# Designing a minibinder against a DUF3617 protein

The surface this binder covers is part sheet and part helix: strands lined with hydrophobic side chains, a helix alongside them, and a stretch near the C-terminus. It belongs to a DUF3617 domain-containing protein from Burkholderiales. All structures and binding outcomes here come from computer prediction, and none has been measured at the bench.

Target sequence: MKRLVLLSLAGLLLNAGAEPMKPGLWELRMAYSADGGKTWPAPEAPRLECLLPEQVQRHNSHVRRSLQHFGCRLSKLQAVEGKGEGLAACWPQGQPREFALRTQLSAERLQIDLQTQAGSGGAPLHARLNGQRARDCTAQEARITSTRLTLEADDASGGAY

Starting binder sequence: MKVKVNGEEYEIDESKVEELRKRNPDVEVEVIPLPIGENRYSLIQVVKEDGRWRAYDSEGELIAEGETKDEIFFKIAFHQLSQFL

Modelled complex:
């Protein structure tokens, strides 16, 4: 009896945070706080994005590549199934500021946070992306994303990995 | 002209910068290269209008606004991060 209970708990714990993101049509909503997350203005209207299998399979690589495209340099990025934490130094045009990056990903929900580090100077900025998977993409929606990714790969002189 | 972005130099088309500046001749305008890949950039226009900071892409579309310039660059960086999910 005790061994069966322990095996059941272990099985539950192993499955609870391991669900990978599903490809599909995602409703994405961005929000910004200029007081470190104490207040959030009216949320932006959601946008719909069709995420392809390659995007969800390589999410951490895409986050790293996206930050590098903006002139951010990542340090200490650690990503364990569904959760990521890291530091980014951004704003190559001005004085660089250090930000904490946090990601929380599951099969049908995502949250990505970028926020100023305590004591880094300037206003305590916090950006949050919330996503919820709505449905499968239509063929047209998938083609729009596939075309965009192909154009971005050609523009970046690199692969889509 | 040459601009450094994260230690890398980019050569900016000065005629395009001048074109963007002419859109807002009566306000302070900064035209800033935004990296979009290795050796590639897009131009954005950062202005202060009616006490608020705003950023426009090269097509004139509003891409960020806020009370400070730091807030604008923060929003731009996060918006572009969200496009590469």
């Amino acid at each position: 009896m005790k061994r069966l209970v322990l095996l059941s708990l272990a099985g539950l714990l192993l499955n609870a945070g391991a669900e990978p993101m599903k490809p599909g049509l995602w409703e994405l909503r961005m929000a910004y706080s200029a007081d470190g997350g104490k207040t959030w203005p009216a949320p932006e209207a959601p946008r719909l994005e069709c995420l392809l299998p390659e995007q969800v399979q390589r999410h951490n690589s895409h986050v790293r590549r996206s930050l590098q495209h903006f002139g951010c340099r990542l340090s200490k990025l650690q990503a364990v199934e569904g959760k990521g934490e890291g530091l980014a130094a951004c704003w190559p045009q001005g004085q660089p500021r250090e930000f904490a990056l946090r990601t929380q990903l599951s099969a049908e929900r995502l949250q990505i946070d970028l926020q100023t580090q305590a004591g880094s100077g300037g206003a305590p900025l916090h950006a949050r992306l919330n996503g919820q998977r709505a449905r499968d993409c239509t063929a047209q929606e998938a083609r729009i994303t596939s075309t965009r990714l192909t154009l971005e790969a050609d523009d970046a002189s690199g692969g889509a990995y | 002209m040459k601009v450094k972005v994260n230690g890398e130099e980019y050569e900016i088309d000065e005629s395009k910068v001048e074109e963007l500046r002419k859109r807002n001749p009566d306000v302070e305008v900064e035209v800033i290269p935004l990296p979009i890949g290795e050796n590639r950039y897009s131009l954005i226009q950062v202005v202060k209008e009616d006490g608020r900071w705003r950023a426009y892409d090269s097509e004139g579309e509003l891409i960020a606004e806020g009370e400070t310039k730091d807030e604008i660059f923060f929003k731009i960086a996060f918006h572009q991060l969200s496009q590469f999910l």

Each step makes one replacement in the best design so far and is compared with that design.

## The binder's second helix

What happens with aspartate in place of Leu81? Predicted binding is weaker. The leucine rests against the target's Val63 and Leu67, whereas the variant cannot be placed reliably on the target. Burying a charge beside these greasy side chains is probably costly.

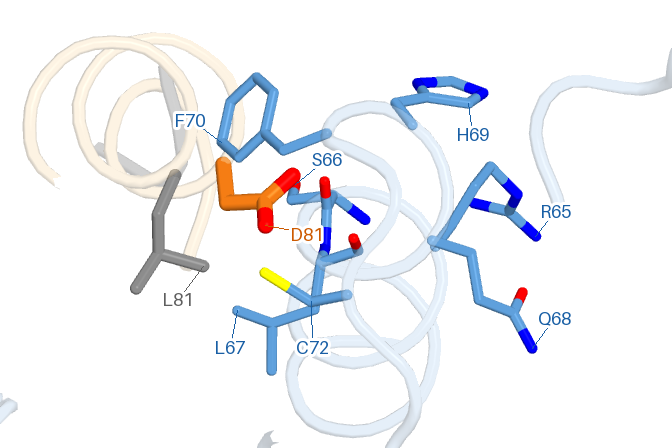
Aspartate in place of Leu81, overlaid on the earlier pose near target Ser66, Leu67 and Phe70, with the old side chain gray, the new one orange and target residues blue. These views use one predicted model apiece and draw its polar contacts as dashes; the description keeps to bonds found in a majority of the models.

What about glycine in place of Lys75? Predicted affinity is lower. The lysine lies against the target's Tyr32, and with glycine the binder's position becomes uncertain. Glycine offers the ring no side chain and may also loosen the helix.

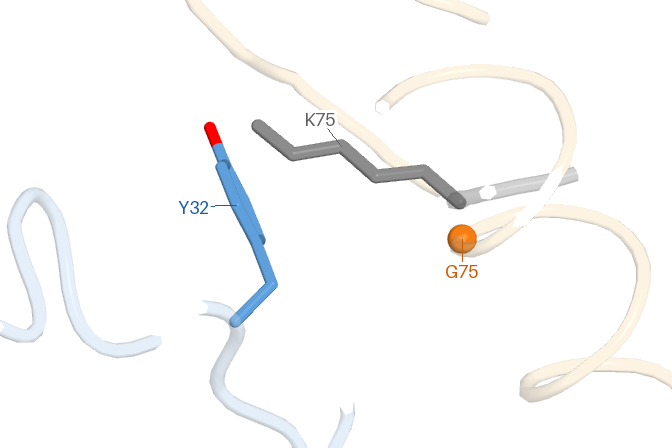
Glycine in place of Lys75, beside target Tyr32.

## The binder's strands

Does methionine in place of Ile36 matter? Predicted binding is essentially unchanged. Either side chain only grazes the target's His69, which may explain the tolerance. Elsewhere, binder Arg40 loses its salt bridge to target Asp155, and binder Phe84 trades target Glu152 for His62. Isoleucine stays.

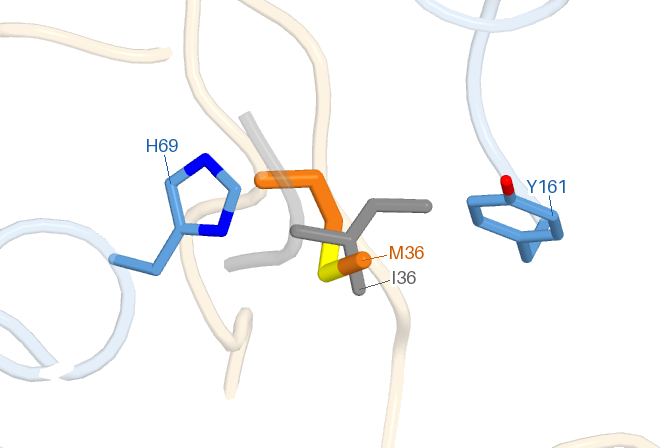
Methionine in place of Ile36, with target His69 and Tyr161.

And lysine in place of Ile32? Predicted affinity holds about level. Both residues just brush the target's Gln93, so the charge is probably not buried in this pose. Binder Arg40 again loses its salt bridge, with no evident penalty. The starting design remains the best so far.

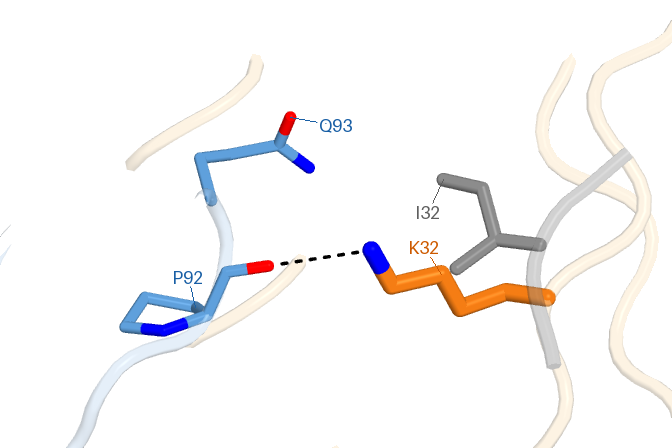
Lysine in place of Ile32, near target Pro92 and Gln93.

What does tryptophan in place of Val5 do? It brings a large predicted gain. Valine has no lasting contact with the target, while tryptophan reaches its His69, Phe70 and Gln93 and hydrogen-bonds to the His69 backbone. The binder settles into a new position, where its Asn6 and Tyr10 also hydrogen-bond to His69. The large ring seems to bridge a gap that valine cannot. This becomes the best design so far.

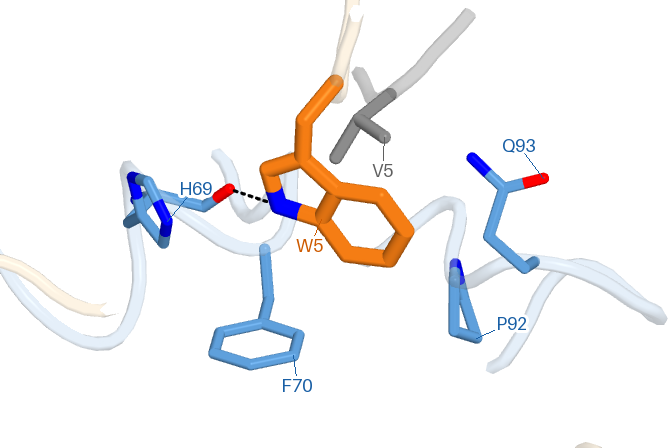
Tryptophan in place of Val5, with target His69, Phe70, Pro92 and Gln93.

## Along the second helix

How does leucine in place of Phe74 fare? Predicted binding is much weaker. The phenylalanine sits among the target's Phe99, Leu114, Leu125, His126 and Ala127. Leucine keeps most of these neighbours and exchanges His126 for Tyr32, but the binder moves, and its Trp5 and Tyr10 no longer lie against target His69. Hydrophobicity alone seems insufficient here, and the broad, flat ring may help set the binder's position.

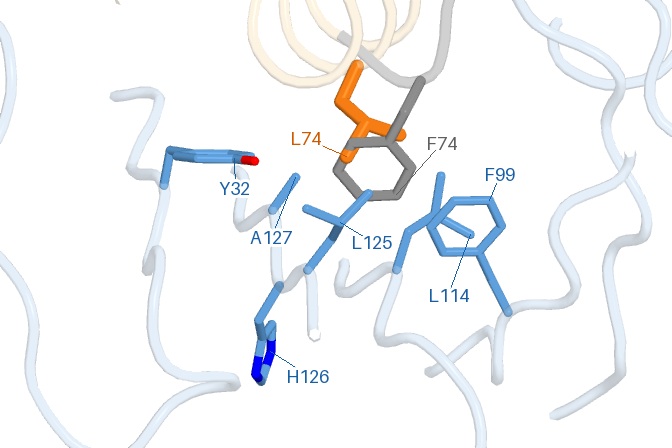
Leucine in place of Phe74, among target Tyr32, Phe99, Leu114, Leu125, His126 and Ala127.

What follows from glycine in place of Ala77? The predicted loss is large. Alanine's methyl group meets the target's Phe70, which glycine hardly reaches, and binder Trp5 and Tyr10 lose their hydrogen bonds to target His69. Both the missing methyl and a more flexible helix could contribute.

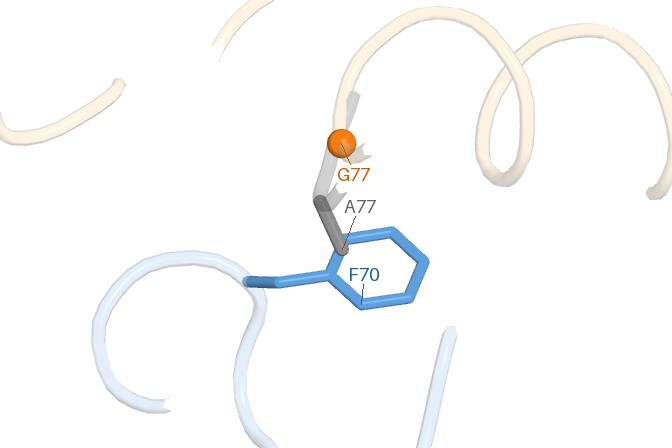
Glycine in place of Ala77, beside target Phe70.

How about lysine in place of Leu81? Predicted affinity is far lower. In the best design so far, the leucine touches target Val63 and Leu67, and its backbone hydrogen-bonds to target His59. With lysine, no dependable binding arrangement emerges. Together with the aspartate result, this suggests that the patch suits neither sign of charge.

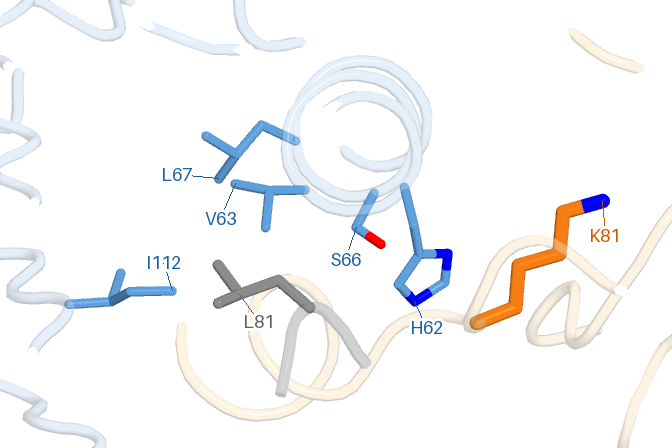
Lysine in place of Leu81, overlaid on the earlier pose near target Val63, Leu67 and Ile112.

## Around the target's Phe70

What changes with phenylalanine in place of Trp5? Predicted binding stays about the same. The new ring still lies against target His69 and Phe70, though it gives up the Gln93 contact and the hydrogen bond to the His69 backbone. Aromatic packing therefore probably matters more than that bond. Tryptophan is retained.

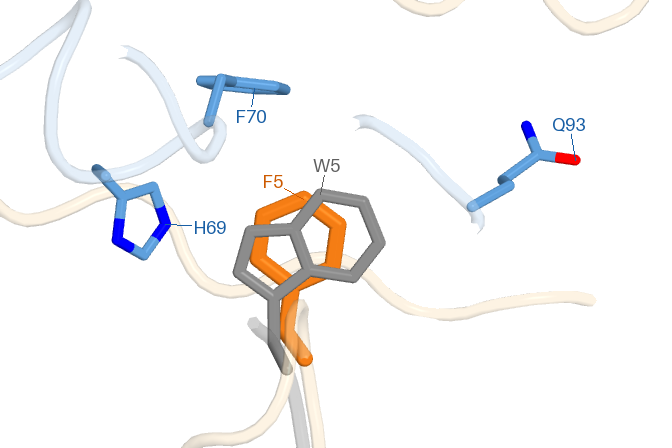
Phenylalanine in place of Trp5, with target His69, Phe70 and Gln93.

What is the effect of aspartate in place of Ala77? Predicted binding weakens sharply. Aspartate still touches the target's Phe70, but the binder is displaced, and its Trp5 leaves target His69 and Phe70 for Pro92. A carboxylate is a poor partner for an aromatic face. Taken with glycine, this points to a site that favors a small nonpolar side chain.

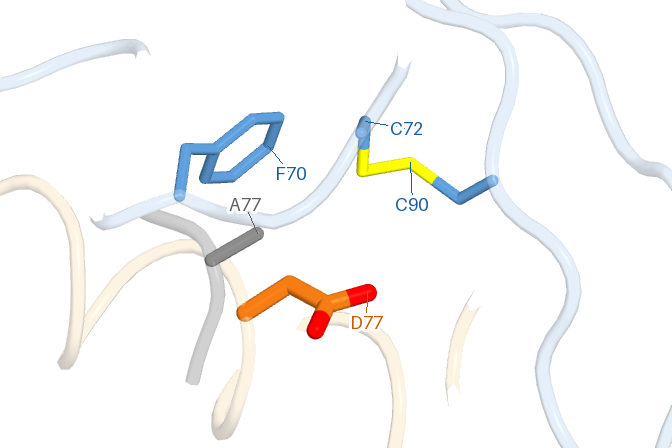
Aspartate in place of Ala77, near target Phe70, Cys72 and Cys90.

## The binder's C-terminal end

What comes of asparagine in place of Phe84? The result is a predicted loss. In the best design so far, this ring nestles among the target's Met21, Leu28, Leu51, Gln55 and His59. Asparagine only skims target His62 and Ser66, the binder repositions, and its Trp5 parts from target His69. A small polar amide probably cannot fill that partly hydrophobic hollow.

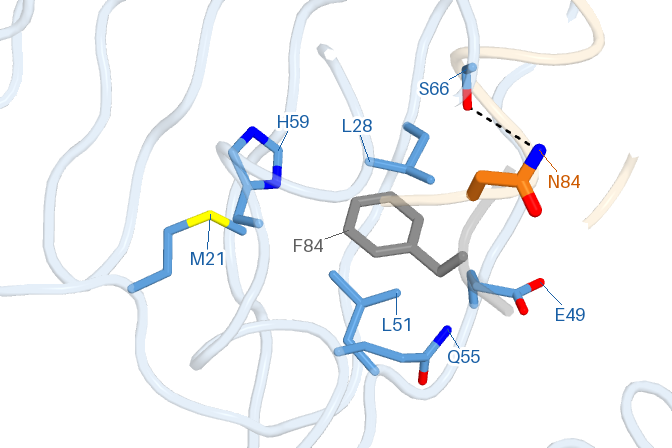
Asparagine in place of Phe84, with target Met21, Leu28, Leu51, Gln55, His59 and Ser66.

And glycine in place of Leu81? Predicted affinity drops steeply. Nothing is left of the side chain that meets target Val63 and Leu67, and the modelled complex is too uncertain to read. Since glycine carries no charge, the common thread at this position is likely the loss of leucine's hydrophobic bulk.

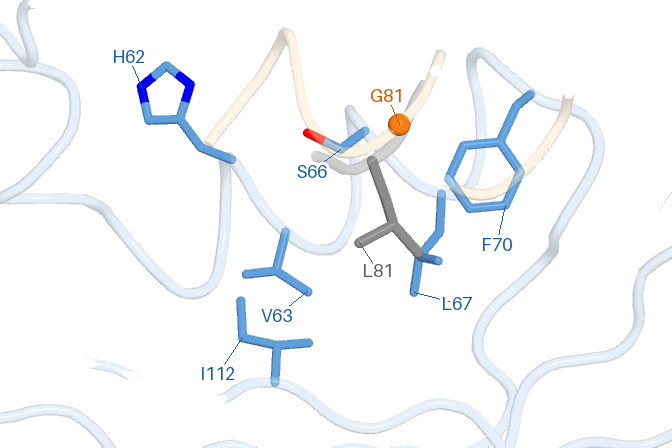
Glycine in place of Leu81, overlaid on the earlier pose near target Val63, Leu67, Phe70 and Ile112.

## The edges of the interface

Does valine in place of Ile32 make a difference? Predicted binding is weaker. In the pose adopted with Trp5, the binder's isoleucine reaches the target's Phe70, and the shorter valine falls out of contact. Binder Glu71 also separates from target Leu125. Lysine was tolerated here before the Phe70 contact existed, so this position's importance seems to depend on the pose.

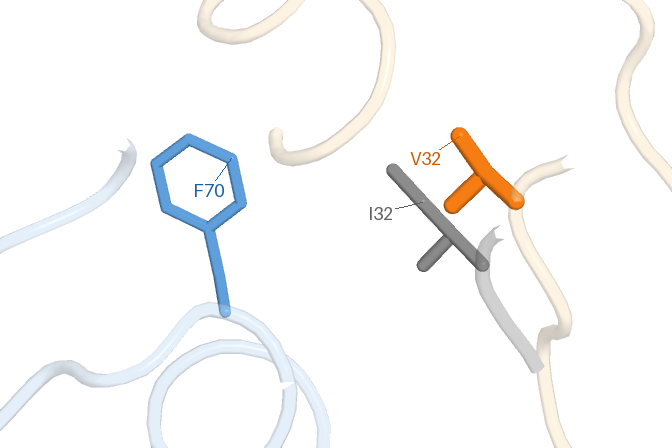
Valine in place of Ile32, near target Phe70.

What happens with leucine in place of Ser58? Predicted affinity is higher. The serine, in a binder loop, keeps no regular contact with the target, whereas leucine leans on target Asp154. Binder Glu11 gains a backbone hydrogen bond with target Gly158, and binder Ile12 meets target Ala156. Leucine cannot pair with aspartate's charge, so it may instead help the target's tail lie along the binder. This is now the best design so far.

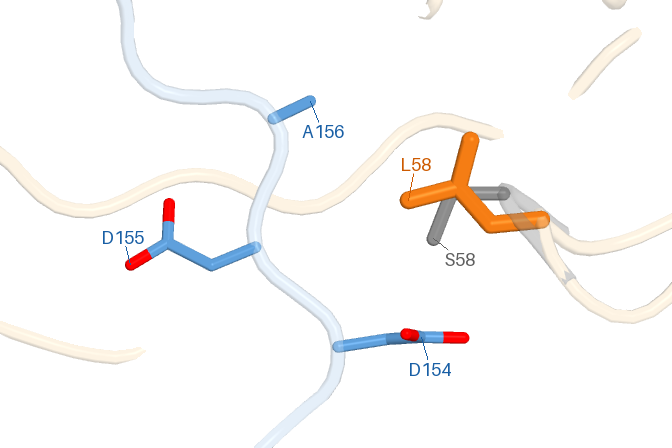
Leucine in place of Ser58, beside target Asp154, Asp155 and Ala156.

## Against the target's sheet

What does tyrosine in place of Phe78 do? Predicted binding is far weaker. The phenylalanine is surrounded by the target's Tyr32, Ile112, Leu114, Ala127, Arg128 and Leu129, while the tyrosine variant has no trustworthy placement. The only addition is a hydroxyl, which probably finds neither room nor a hydrogen-bond partner in this largely nonpolar pocket.

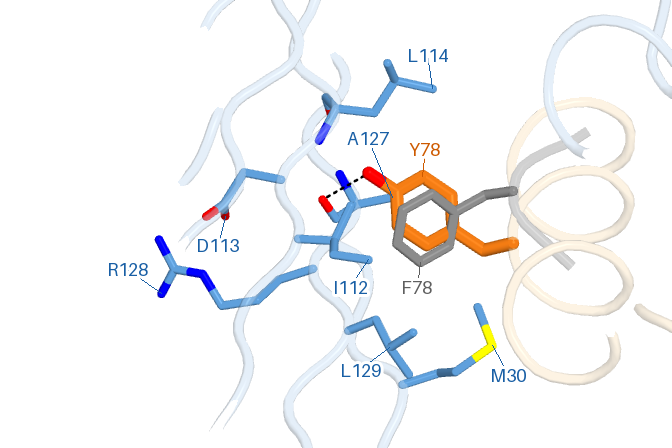
Tyrosine in place of Phe78, near target Met30, Ile112, Leu114, Ala127 and Leu129.

## What this target wants

The best design overall carries tryptophan in place of Val5 and leucine in place of Ser58. Its predicted binding is much stronger than the starting design's, and its interface is modelled with confidence.

Final binder sequence: MKVKWNGEEYEIDESKVEELRKRNPDVEVEVIPLPIGENRYSLIQVVKEDGRWRAYDLEGELIAEGETKDEIFFKIAFHQLSQFL

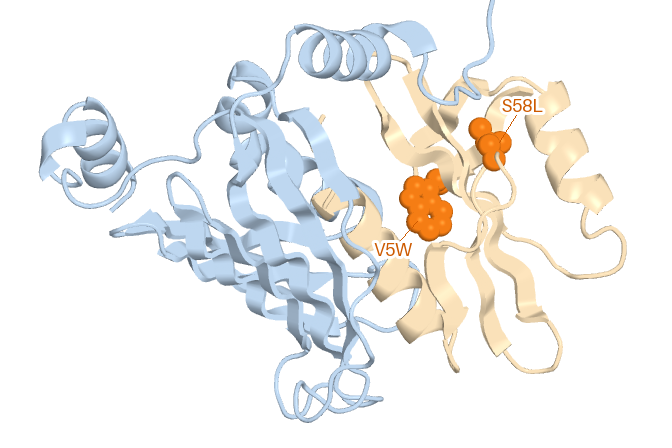
The whole final complex, with the target pale blue, the binder pale orange and the side chains that differ from the start as orange spheres.

The predictions favor a hydrophobic face on the binder's second helix: phenylalanines at 74 and 78 against the target's sheet, a small alanine at 77 against its Phe70, and leucine at 81 against its Val63 and Leu67. Binder Lys75 is preferred to glycine beside target Tyr32, and binder Phe84 to asparagine in the hollow by target Leu28 and Leu51.

Around that core, they favor an aromatic ring at binder position 5, either tryptophan or phenylalanine, to meet target His69 and Phe70. Isoleucine at 32 supports the same patch, and leucine at 58 engages the target's tail.

The replacements to avoid, on these predictions, are glycine at the helix's contact positions, charges at 77 or 81, smaller side chains at 32, 74 or 84, and even one added hydroxyl at 78.